Reading the interface of a minibinder for a terminase domain

The target, a terminase large subunit domain-containing protein from Bacillota: MEKQQNYIAQYYEAITTGKVWVGKNIKSIYKILMDGIEDGTYIFKAKKARKAIKFIESFCHHSEGRNDLLKLELWQKAAVSAIFGIMDPEEPTRRMFREVFLLVARKNGKTLFAAAITAYMAYVDGEYGAKIYHLAPKLDQADLCYEAFYQIVKSDEELDSITKRRRSDIYIKDFNTSIKKIAFNSKKSDGFNPHFVLNDEMEAWPGDQGLK

The starting design, a 94-residue minibinder: LSRFTKFLLEVNEINEEEYKKRYSSEYFSDKKDKKDDTLIIYLVDLESKNFDSYLPVFKNPKKKKNTLVLSSHVDDDDDDDIDIILKLLELFLI

This is the structural model for those sequences.
């Protein structure tokens, strides 16, 4: 029986043994994660990581032509494991990482991967009354991941059966959960307490090209 | 039971009764499991030419320990520090 179900460790081993080549900074990131899990800087809960991966591979379909279920690559499994499986030792029920910069090459299906993570946050990770936002500088950029998420919903009969597309959101009736697009153009964020925010391609902010 | 509901029971290690409590109006009105635990993912295109506009927005040293930088990239022959990864590492990872 494979004792270790840690894709972070599997990906790091692939890097260090030369099966996968990455730049020195990516290697350093995974070494920091591995060292932190080993020395107690992080708590790794393998069940939380597997829950996210199993949901995605069981309920999310490719949007291109066929209706095949997604099969996550090893780097994607490692990423999901780091995001959802690494917990704060001071608050072990809370994720250690609350902001994640996910740098994706154009050929790696970034839209579908982000949409699959959105689906996990909406259907499995969230609790009753969750608010989820897709944020981008332009509304049509928010449309890409938002529509990919909706196609995931439509491609699974059971997710679709509890979900309703409304004028301003996608609403999951059974969980009172709302997924909504927001174009960055607002100075008002009072009472803003979402469960999940996907910030897509943070290009120039209005009136400030990178905030100087 | 639907396949999705069976999945939720299995992965959360709960029975049908606990499932109904978690997703009922009773749970909503009680809110005793409220977890103020926002996740933000910044999706960044490695081929983007204006990645410099991303970095200054998120220079917040108070969030350094709770920030993660991940990449899909396996450099095809450019073994270089991609500027955005290097800048993010200088700001968010030691």
């Amino acid at each position: 029986m494979e004792k270790q179900q840690n894709y972070i460790a599997q990906y790091y081993e692939a890097i260090t043994t030369g099966k996968v080549w990455v730049g020195k900074n990516i290697k350093s990131i995974y070494k920091i994660l591995m060292d932190g899990i080993e020395d107690g800087t992080y708590i790794f809960k393998a069940k939380k990581a597997r829950k996210a991966i199993k949901f995605i591979e069981s309920f999310c379909h490719h949007s291109e032509g066929r209706n095949d279920l997604l099969k996550l690559e090893l780097w994607q499994k490692a990423a999901v494991s780091a995001i959802f499986g690494i917990m704060d030792p001071e608050e072990p029920t809370r994720r250690m990482f609350r902001e994640v910069f996910l740098l994706v090459a154009r050929k790696n299906g970034k839209t579908l991967f982000a949409a699959a993570i959105t689906a996990y946050m909406a259907y499995v990770d969230g609790e009753y009354g969750a608010k989820i936002y897709h944020l981008a500088p332009k509304l049509d950029q928010a449309d890409l991941c938002y529509e990919a998420f909706y196609q995931i919903v439509k491609s699974d009969e059971e997710l679709d059966s509890i979900t309703k597309r409304r004028r301003s959101d996608i609403y999951i009736k059974d969980f009172n959960t709302s997924i909504k697009k927001i174009a960055f153009n607002s100075k008002k964020s009072d009472g803003f307490n979402p469960h999940f925010v996907l910030n897509d391609e943070m290009e120039a902010w209005p009136g400030d090209q990178g905030l100087k | 039971l639907s396949r999705f509901t069976k999945f939720l029971l299995e992965v959360n290690e709960i029975n049908e009764e606990e499932y109904k409590k978690r997703y009922s109006s009773e749970y909503f009105s009680d809110k005793k499991d409220k977890k103020d635990d926002t996740l933000i993912i910044y999706l960044v295109d490695l081929e983007s030419k204006n990645f410099d506009s991303y970095l200054p927005v998120f220079k917040n040293p108070k969030k350094k320990k709770n920030t993660l930088v991940l990449s899909s990239h396996v450099d095809d022959d450019d073994d270089d520090d991609i500027d955005i990864i290097l800048k993010l590492l200088e700001l968010f990872l030691i």

The site is broad. The binder's first strand runs between the target strands containing Val100 and Val197, and its second pairs along target Glu99 to Leu103. Its first helix lies against target Phe55, Phe59 and Phe175.

All structures and binding effects here are computed, and none is measured. Mutations always refer to the binder, and each mutant is compared with the parent, the best design so far.

Problem: What follows from p.Leu46Met in a loop and p.Asn66Tyr just before the second strand?

Solution: Predicted binding is about the same, so the parent stays. Met46 keeps leucine's packing on target Leu103 to Ala105. Tyr66 trades a hydrogen bond to the backbone of target Met96 for packing on that residue, plausibly an even exchange.

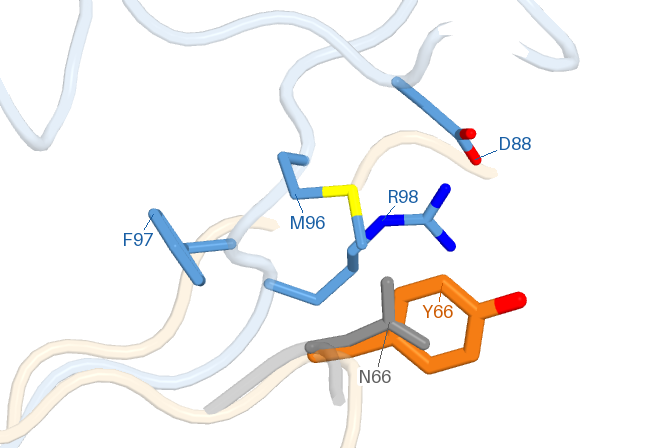
The p.Asn66Tyr site beside target Met96 and Arg98, with old side chains gray, new ones orange and target residues blue. Only one of the repeated predictions is pictured each time, with dashes for its possible hydrogen bonds; a bond that most other predictions lack is treated as absent in the text.

Problem: How does a mutant with p.Tyr42Lys, p.Val44Ile, p.Val57Leu and p.Leu88Phe fare?

Solution: The modelled interface holds level, and nothing is kept. On the first strand, Lys42 adds a salt bridge to target Glu99 and Ile44 reaches target Phe101. Leu57 still meets target Met202, while Phe88 loses target Leu103. Gains and losses may cancel.

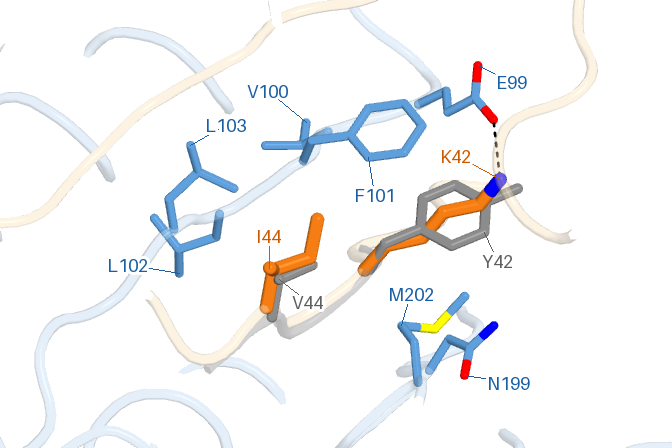
The p.Tyr42Lys and p.Val44Ile sites along target Glu99 to Leu103.

Problem: What about p.Phe4Tyr, p.Phe7Met and p.Leu8His in the first helix, with p.Asp37Glu in a loop?

Solution: The set is computed to be neutral and is dropped. Tyr4 and His8 hydrogen-bond to the backbone of target Tyr123, and Met7 keeps phenylalanine's partners. However, Tyr4 leaves target Phe55, and Glu37 loses the salt bridge to target Arg94.

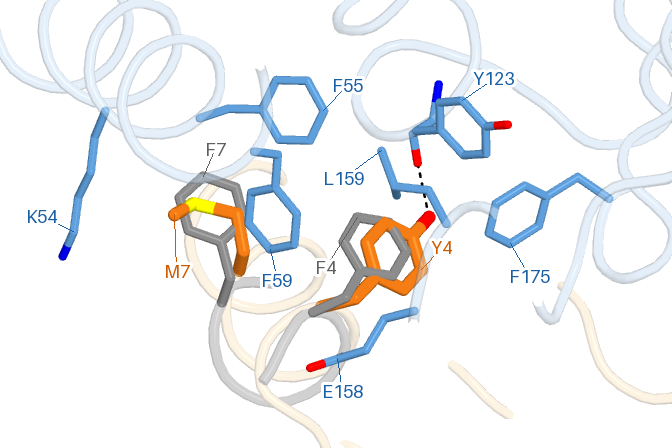
The p.Phe4Tyr and p.Phe7Met sites near target Phe55, Phe59 and Tyr123.

Problem: Do p.Val44Ile, p.Glu47Val, p.Leu88Phe and p.Leu89Lys change the picture?

Solution: No real change is predicted, and the parent remains. Ile44 adds packing on target Phe101 and Glu201, while uncharged Val47 gives up the salt bridge to target Arg106. In the fourth helix, Phe88 retains target Leu103 and Lys89 finds no lasting partner.

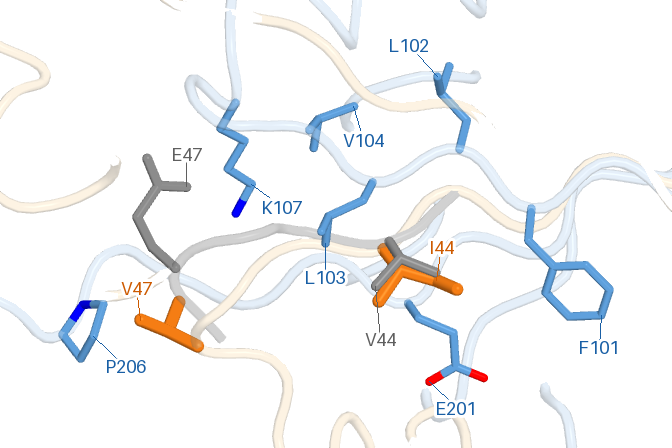
The p.Val44Ile and p.Glu47Val sites with target Phe101, Leu103 and Glu201.

Problem: What happens with p.Phe4Gln, p.Leu39Tyr, p.Phe58His and p.Thr67Gln?

Solution: This mutant is predicted to bind far worse and is discarded. The model cannot place it reliably, so there are no new contacts to read. In the parent, Phe4 and Leu39 sit in largely hydrophobic patches, and Phe58 and Thr67 touch target Phe101. Added polarity or bulk could disturb these, but no single mutation can be blamed.

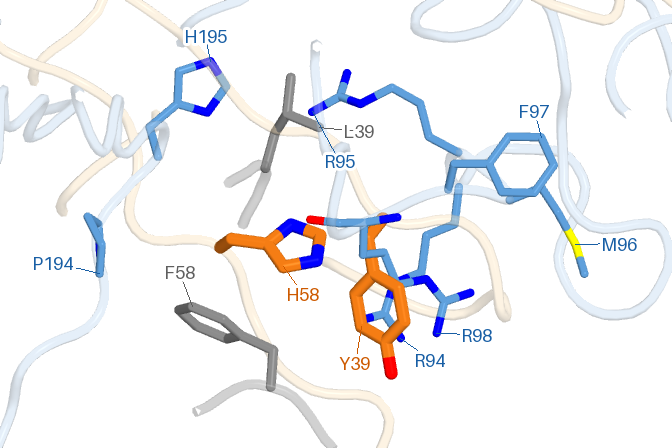
The p.Leu39Tyr and p.Phe58His mutant laid onto the parent's pose, with target Arg94 to Arg98 and His195.

Problem: What comes of p.Val11Ala, p.Phe28Tyr, p.Val74Ile and p.Asp79Glu?

Solution: They are expected neither to help nor to hurt, and none is retained. Ala11 still touches target Lys51, and Ile74 stays peripheral. The longer Glu79 hydrogen-bonds to target Asn25, while Tyr28 lets go of target Tyr128.

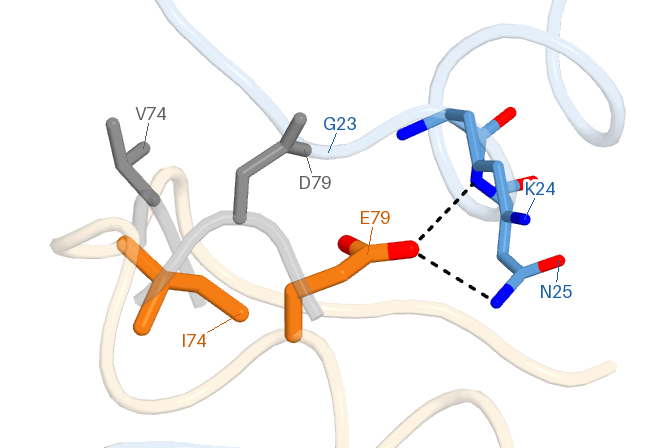
The p.Asp79Glu and p.Val74Ile mutant with target Gly23 to Asn25, the parent laid onto the new pose.

Problem: How does the interface respond to p.Leu39Ser, at the start of the first strand, and p.Glu47Asp?

Solution: Predicted binding hardly moves, leaving the parent in place. Ser39 abandons leucine's packing on target Ile83, Phe84 and Met121, but hydrogen-bonds to target Arg95 and keeps its strand pairing. The shorter Asp47 loses its salt bridge to target Arg106. Position 39 may matter mostly for its backbone.

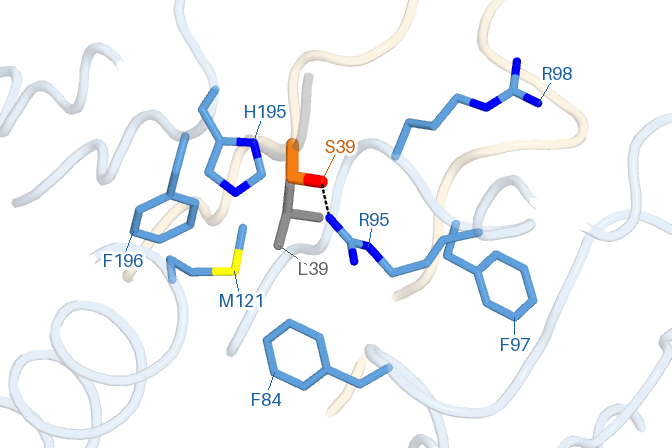
The p.Leu39Ser site among target Phe84, Arg95 and Met121.

Problem: Where do p.Tyr23Ile, p.Val57Tyr, p.Val69Leu and p.Leu88Gln lead?

Solution: The mutant is computed to match the parent and is set aside. Ile23 and Tyr57 keep their respective target partners, Phe175 and Met202. On the second strand, Leu69 adds target Phe101 and Leu103, perhaps offsetting the Leu103 contact that polar Gln88 loses.

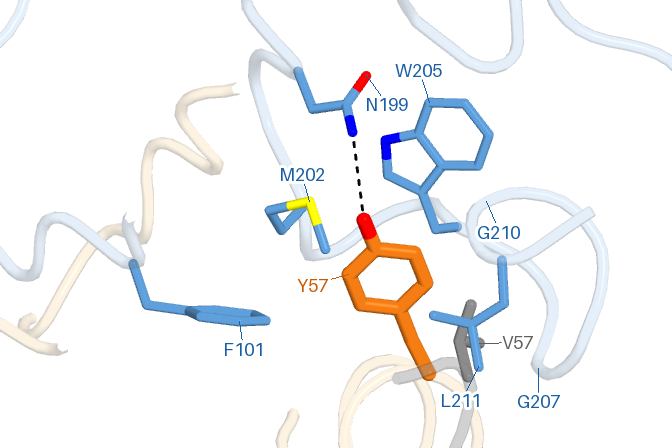
The p.Val57Tyr site near target Phe101 and Met202.

Problem: What is the effect of p.Phe4Leu in the first helix and p.Ile40Thr in the first strand?

Solution: The modelled interface improves, and this mutant becomes the parent. Leu4 keeps target Phe59, Leu159 and Phe175 but loses Phe55, Tyr123 and Ile162. Thr40, branched like isoleucine and suited to strands, keeps its pairing but stops packing on target Glu99. These losses do not explain the gain. Binder Arg22 newly hydrogen-bonds to the backbone of target Val124 and Asp125, which may contribute, though it also nears the like-charged target Lys51.

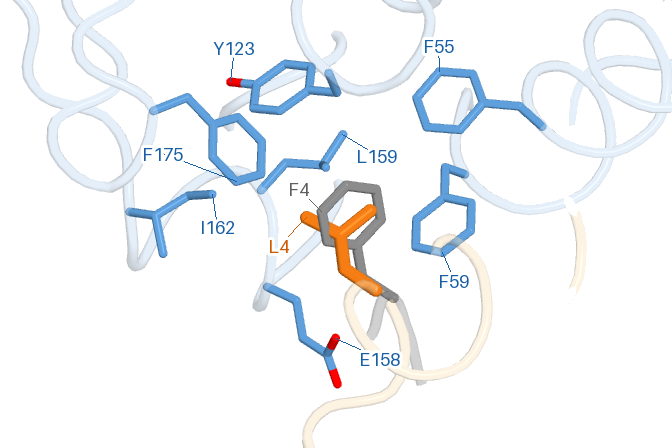
The p.Phe4Leu site among target Phe55, Phe59, Leu159 and Phe175.

Problem: How do p.Glu26Leu and p.Leu39Glu play out?

Solution: The prediction is essentially unchanged, so neither is adopted. Leu26 loses target Tyr128. Glu39 exchanges hydrophobic packing for a salt bridge to target Arg95, with strand pairing intact. As with serine, that arginine seems to offer a polar side chain an alternative partner.

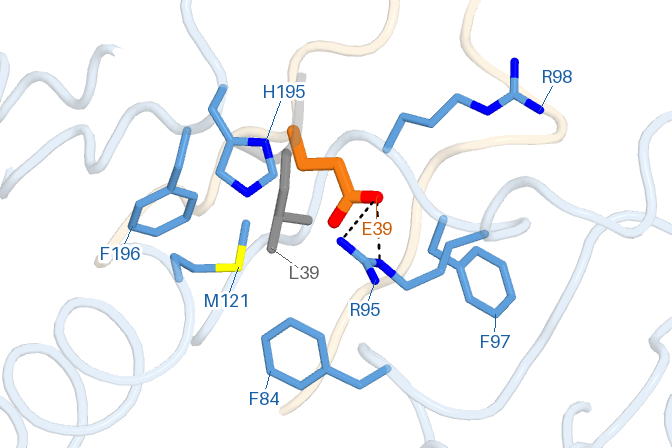
The p.Leu39Glu site with target Phe84, Arg95 and Phe196.

Problem: What results from p.Asn50Ala in a loop and p.Leu86Val in the fourth helix?

Solution: Neither gain nor loss is predicted, and the parent stands. Ala50 still packs on target Glu203. The shorter Val86 loses target Ile26 and only grazes Asn25, suggesting that this packing contributes little.

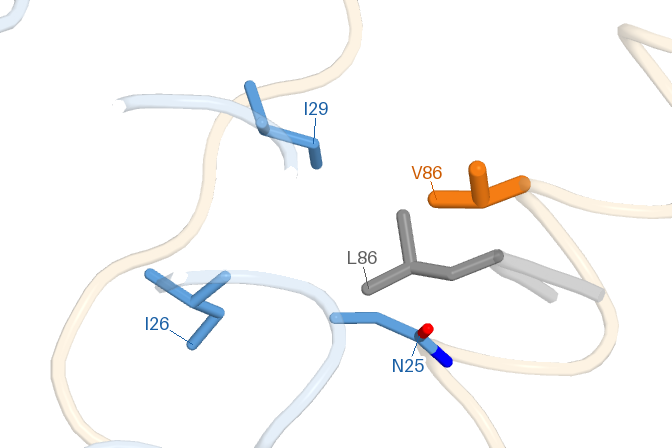
The p.Leu86Val site beside target Asn25, Ile26 and Ile29.

Problem: What do p.Ile41Lys and p.Leu43Tyr do on the first strand?

Solution: They bring a large predicted loss and are rejected. The binder shifts, and neither residue holds a stable contact. Ile41 had packed on target Ile117, Phe196 and Leu198, and Leu43 on target Leu102, Ala114 and Leu198. Burying a charge there is probably costly, although this pair cannot separate that from tyrosine's bulk.

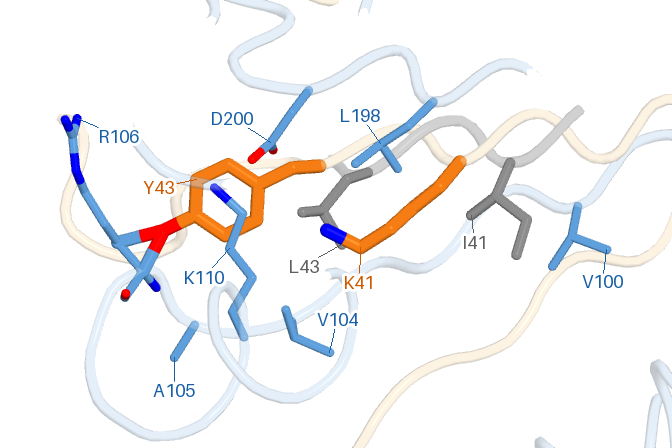
The p.Leu43Tyr and p.Ile41Lys sites with target Val100, Val104 and Leu198.

Problem: And if p.Leu43Tyr comes with p.Leu68Val, p.Asp78Thr and p.Asp79Leu?

Solution: Binding is predicted to stay level, so the parent is unchanged. Tyr43 now packs on target Val104, Lys110 and Asp200. Val68 keeps its strand pairing, Thr78 loses target Ala105, and Leu79 meets target Trp21. Since tyrosine can be accommodated, Lys41 is the likelier cause of the preceding loss.

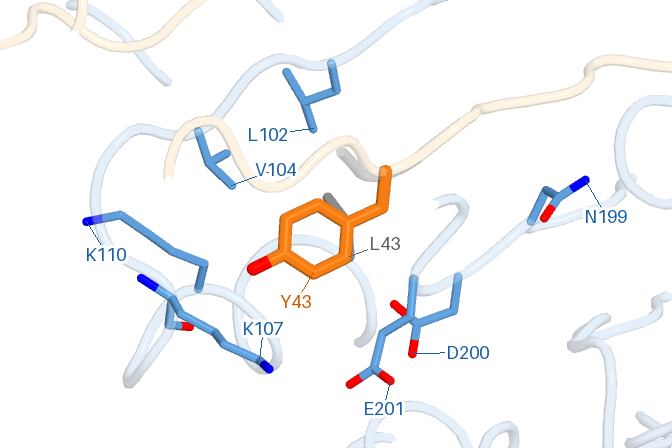
The p.Leu43Tyr site near target Val104, Lys110 and Asp200.

Problem: What should we expect from the loop mutations p.Lys35Gln and p.Lys65Phe?

Solution: The computed effect is negligible, and both are left behind. Gln35 loses a salt bridge to target Glu91, but escapes the like charge of target Arg94 and hydrogen-bonds to target Asn193. Phe65, like the lysine before it, merely brushes target Met96 and Phe97.

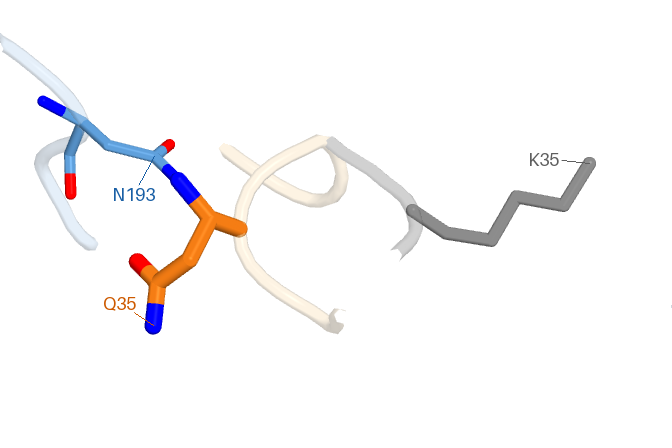
The p.Lys35Gln site with target Asn193, the parent laid onto the new pose.

Problem: How do p.Val74Ile and p.Leu86Ile compare with the parent?

Solution: They are modelled as about equivalent and are not kept. Ile74 only skims target Trp21, and Ile86 loses its packing on target Asn25 and Ile26. This edge again seems tolerant of small hydrophobic swaps.

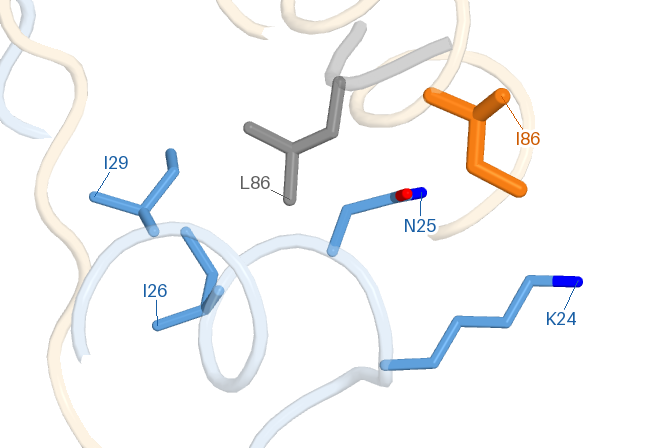
The p.Leu86Ile site beside target Lys24 to Ile26.

Problem: What follows from p.Val11His in the first helix, with p.Ser24Leu, p.Asp37Tyr and p.His73Pro in loops?

Solution: The combination is computed to be favorable and becomes the parent. His11 keeps target Lys51. Leu24 packs on target Asp174 and Phe175, where serine made little contact. Tyr37 replaces a salt bridge to target Arg94 with packing on Glu91, Arg94 and Arg98 and a hydrogen bond to Glu91. Pro73 settles against target Val20 and Trp75. Fuller loop packing is a plausible reason, but the credit cannot be divided.

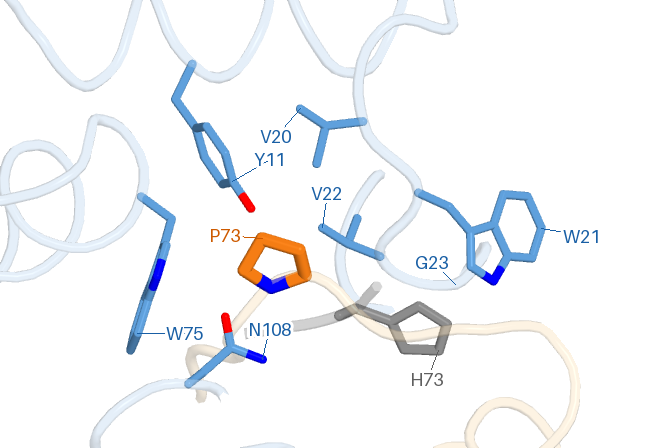
The p.His73Pro site near target Val20, Trp21 and Trp75.

Problem: What happens with p.Leu24Asp, p.Ile41Val, p.Leu43Met and p.Tyr54Phe?

Solution: The modelled interface deteriorates, so the parent is retained. Asp24 loses leucine's packing, perhaps repelled by target Asp174. The smaller Val41 trades target Ile117 for Leu102. Met43 keeps leucine's packing partners but loses backbone pairing with target Glu201, while Phe54 gains target Met202. Any of the losses could contribute.

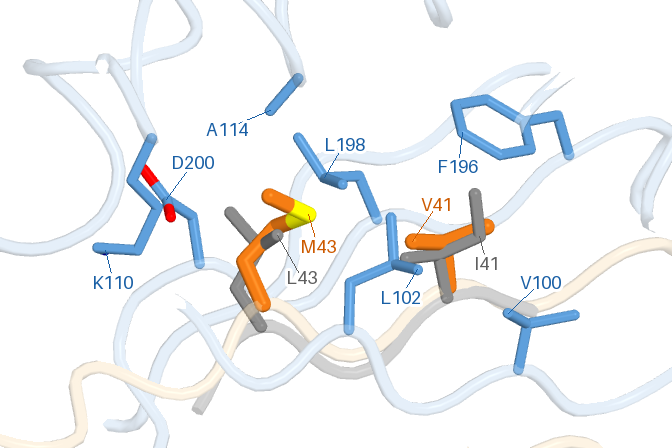
The p.Leu43Met and p.Ile41Val sites among target Leu102, Ala114 and Leu198.

The best design overall carries p.Phe4Leu, p.Val11His, p.Ser24Leu, p.Asp37Tyr, p.Ile40Thr and p.His73Pro. It is predicted to bind better than the start, with a confidently modelled interface.

Its sequence: LSRLTKFLLEHNEINEEEYKKRYLSEYFSDKKDKKDYTLTIYLVDLESKNFDSYLPVFKNPKKKKNTLVLSSPVDDDDDDDIDIILKLLELFLI

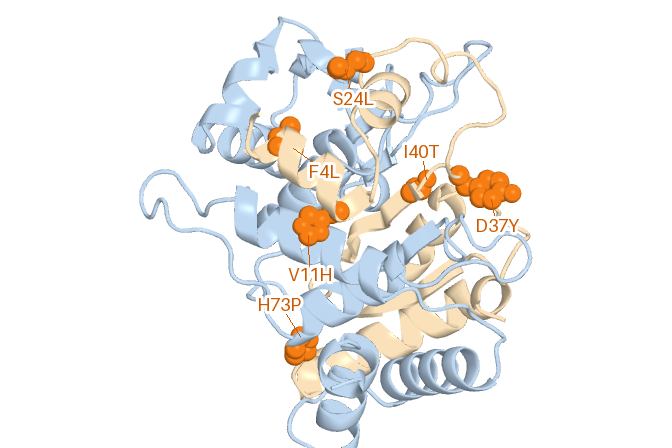
The whole final complex, target pale blue and binder pale orange, with side chains that differ from the start as orange spheres.

The predictions favor a binder whose strands, positions 39 to 45 and 67 to 71, pair with the target's sheet. They favor isoleucine at 41 against target Ile117, Phe196 and Leu198, and leucine or another large uncharged residue at 43. Position 39 accepts small or acidic side chains able to reach target Arg95. The first helix is best served by hydrophobic residues at 4 and 7 facing target Phe59, with Leu4 favored alongside Thr40. Leu24, Tyr37 and Pro73 are favored as a group with His11, extending packing onto target Phe175, Arg94 and Trp75.

The predictions argue most strongly against a charge at 41. Glutamine at 4, tyrosine at 39 and aspartate at 24 also deserve caution, though each appears only alongside other mutations.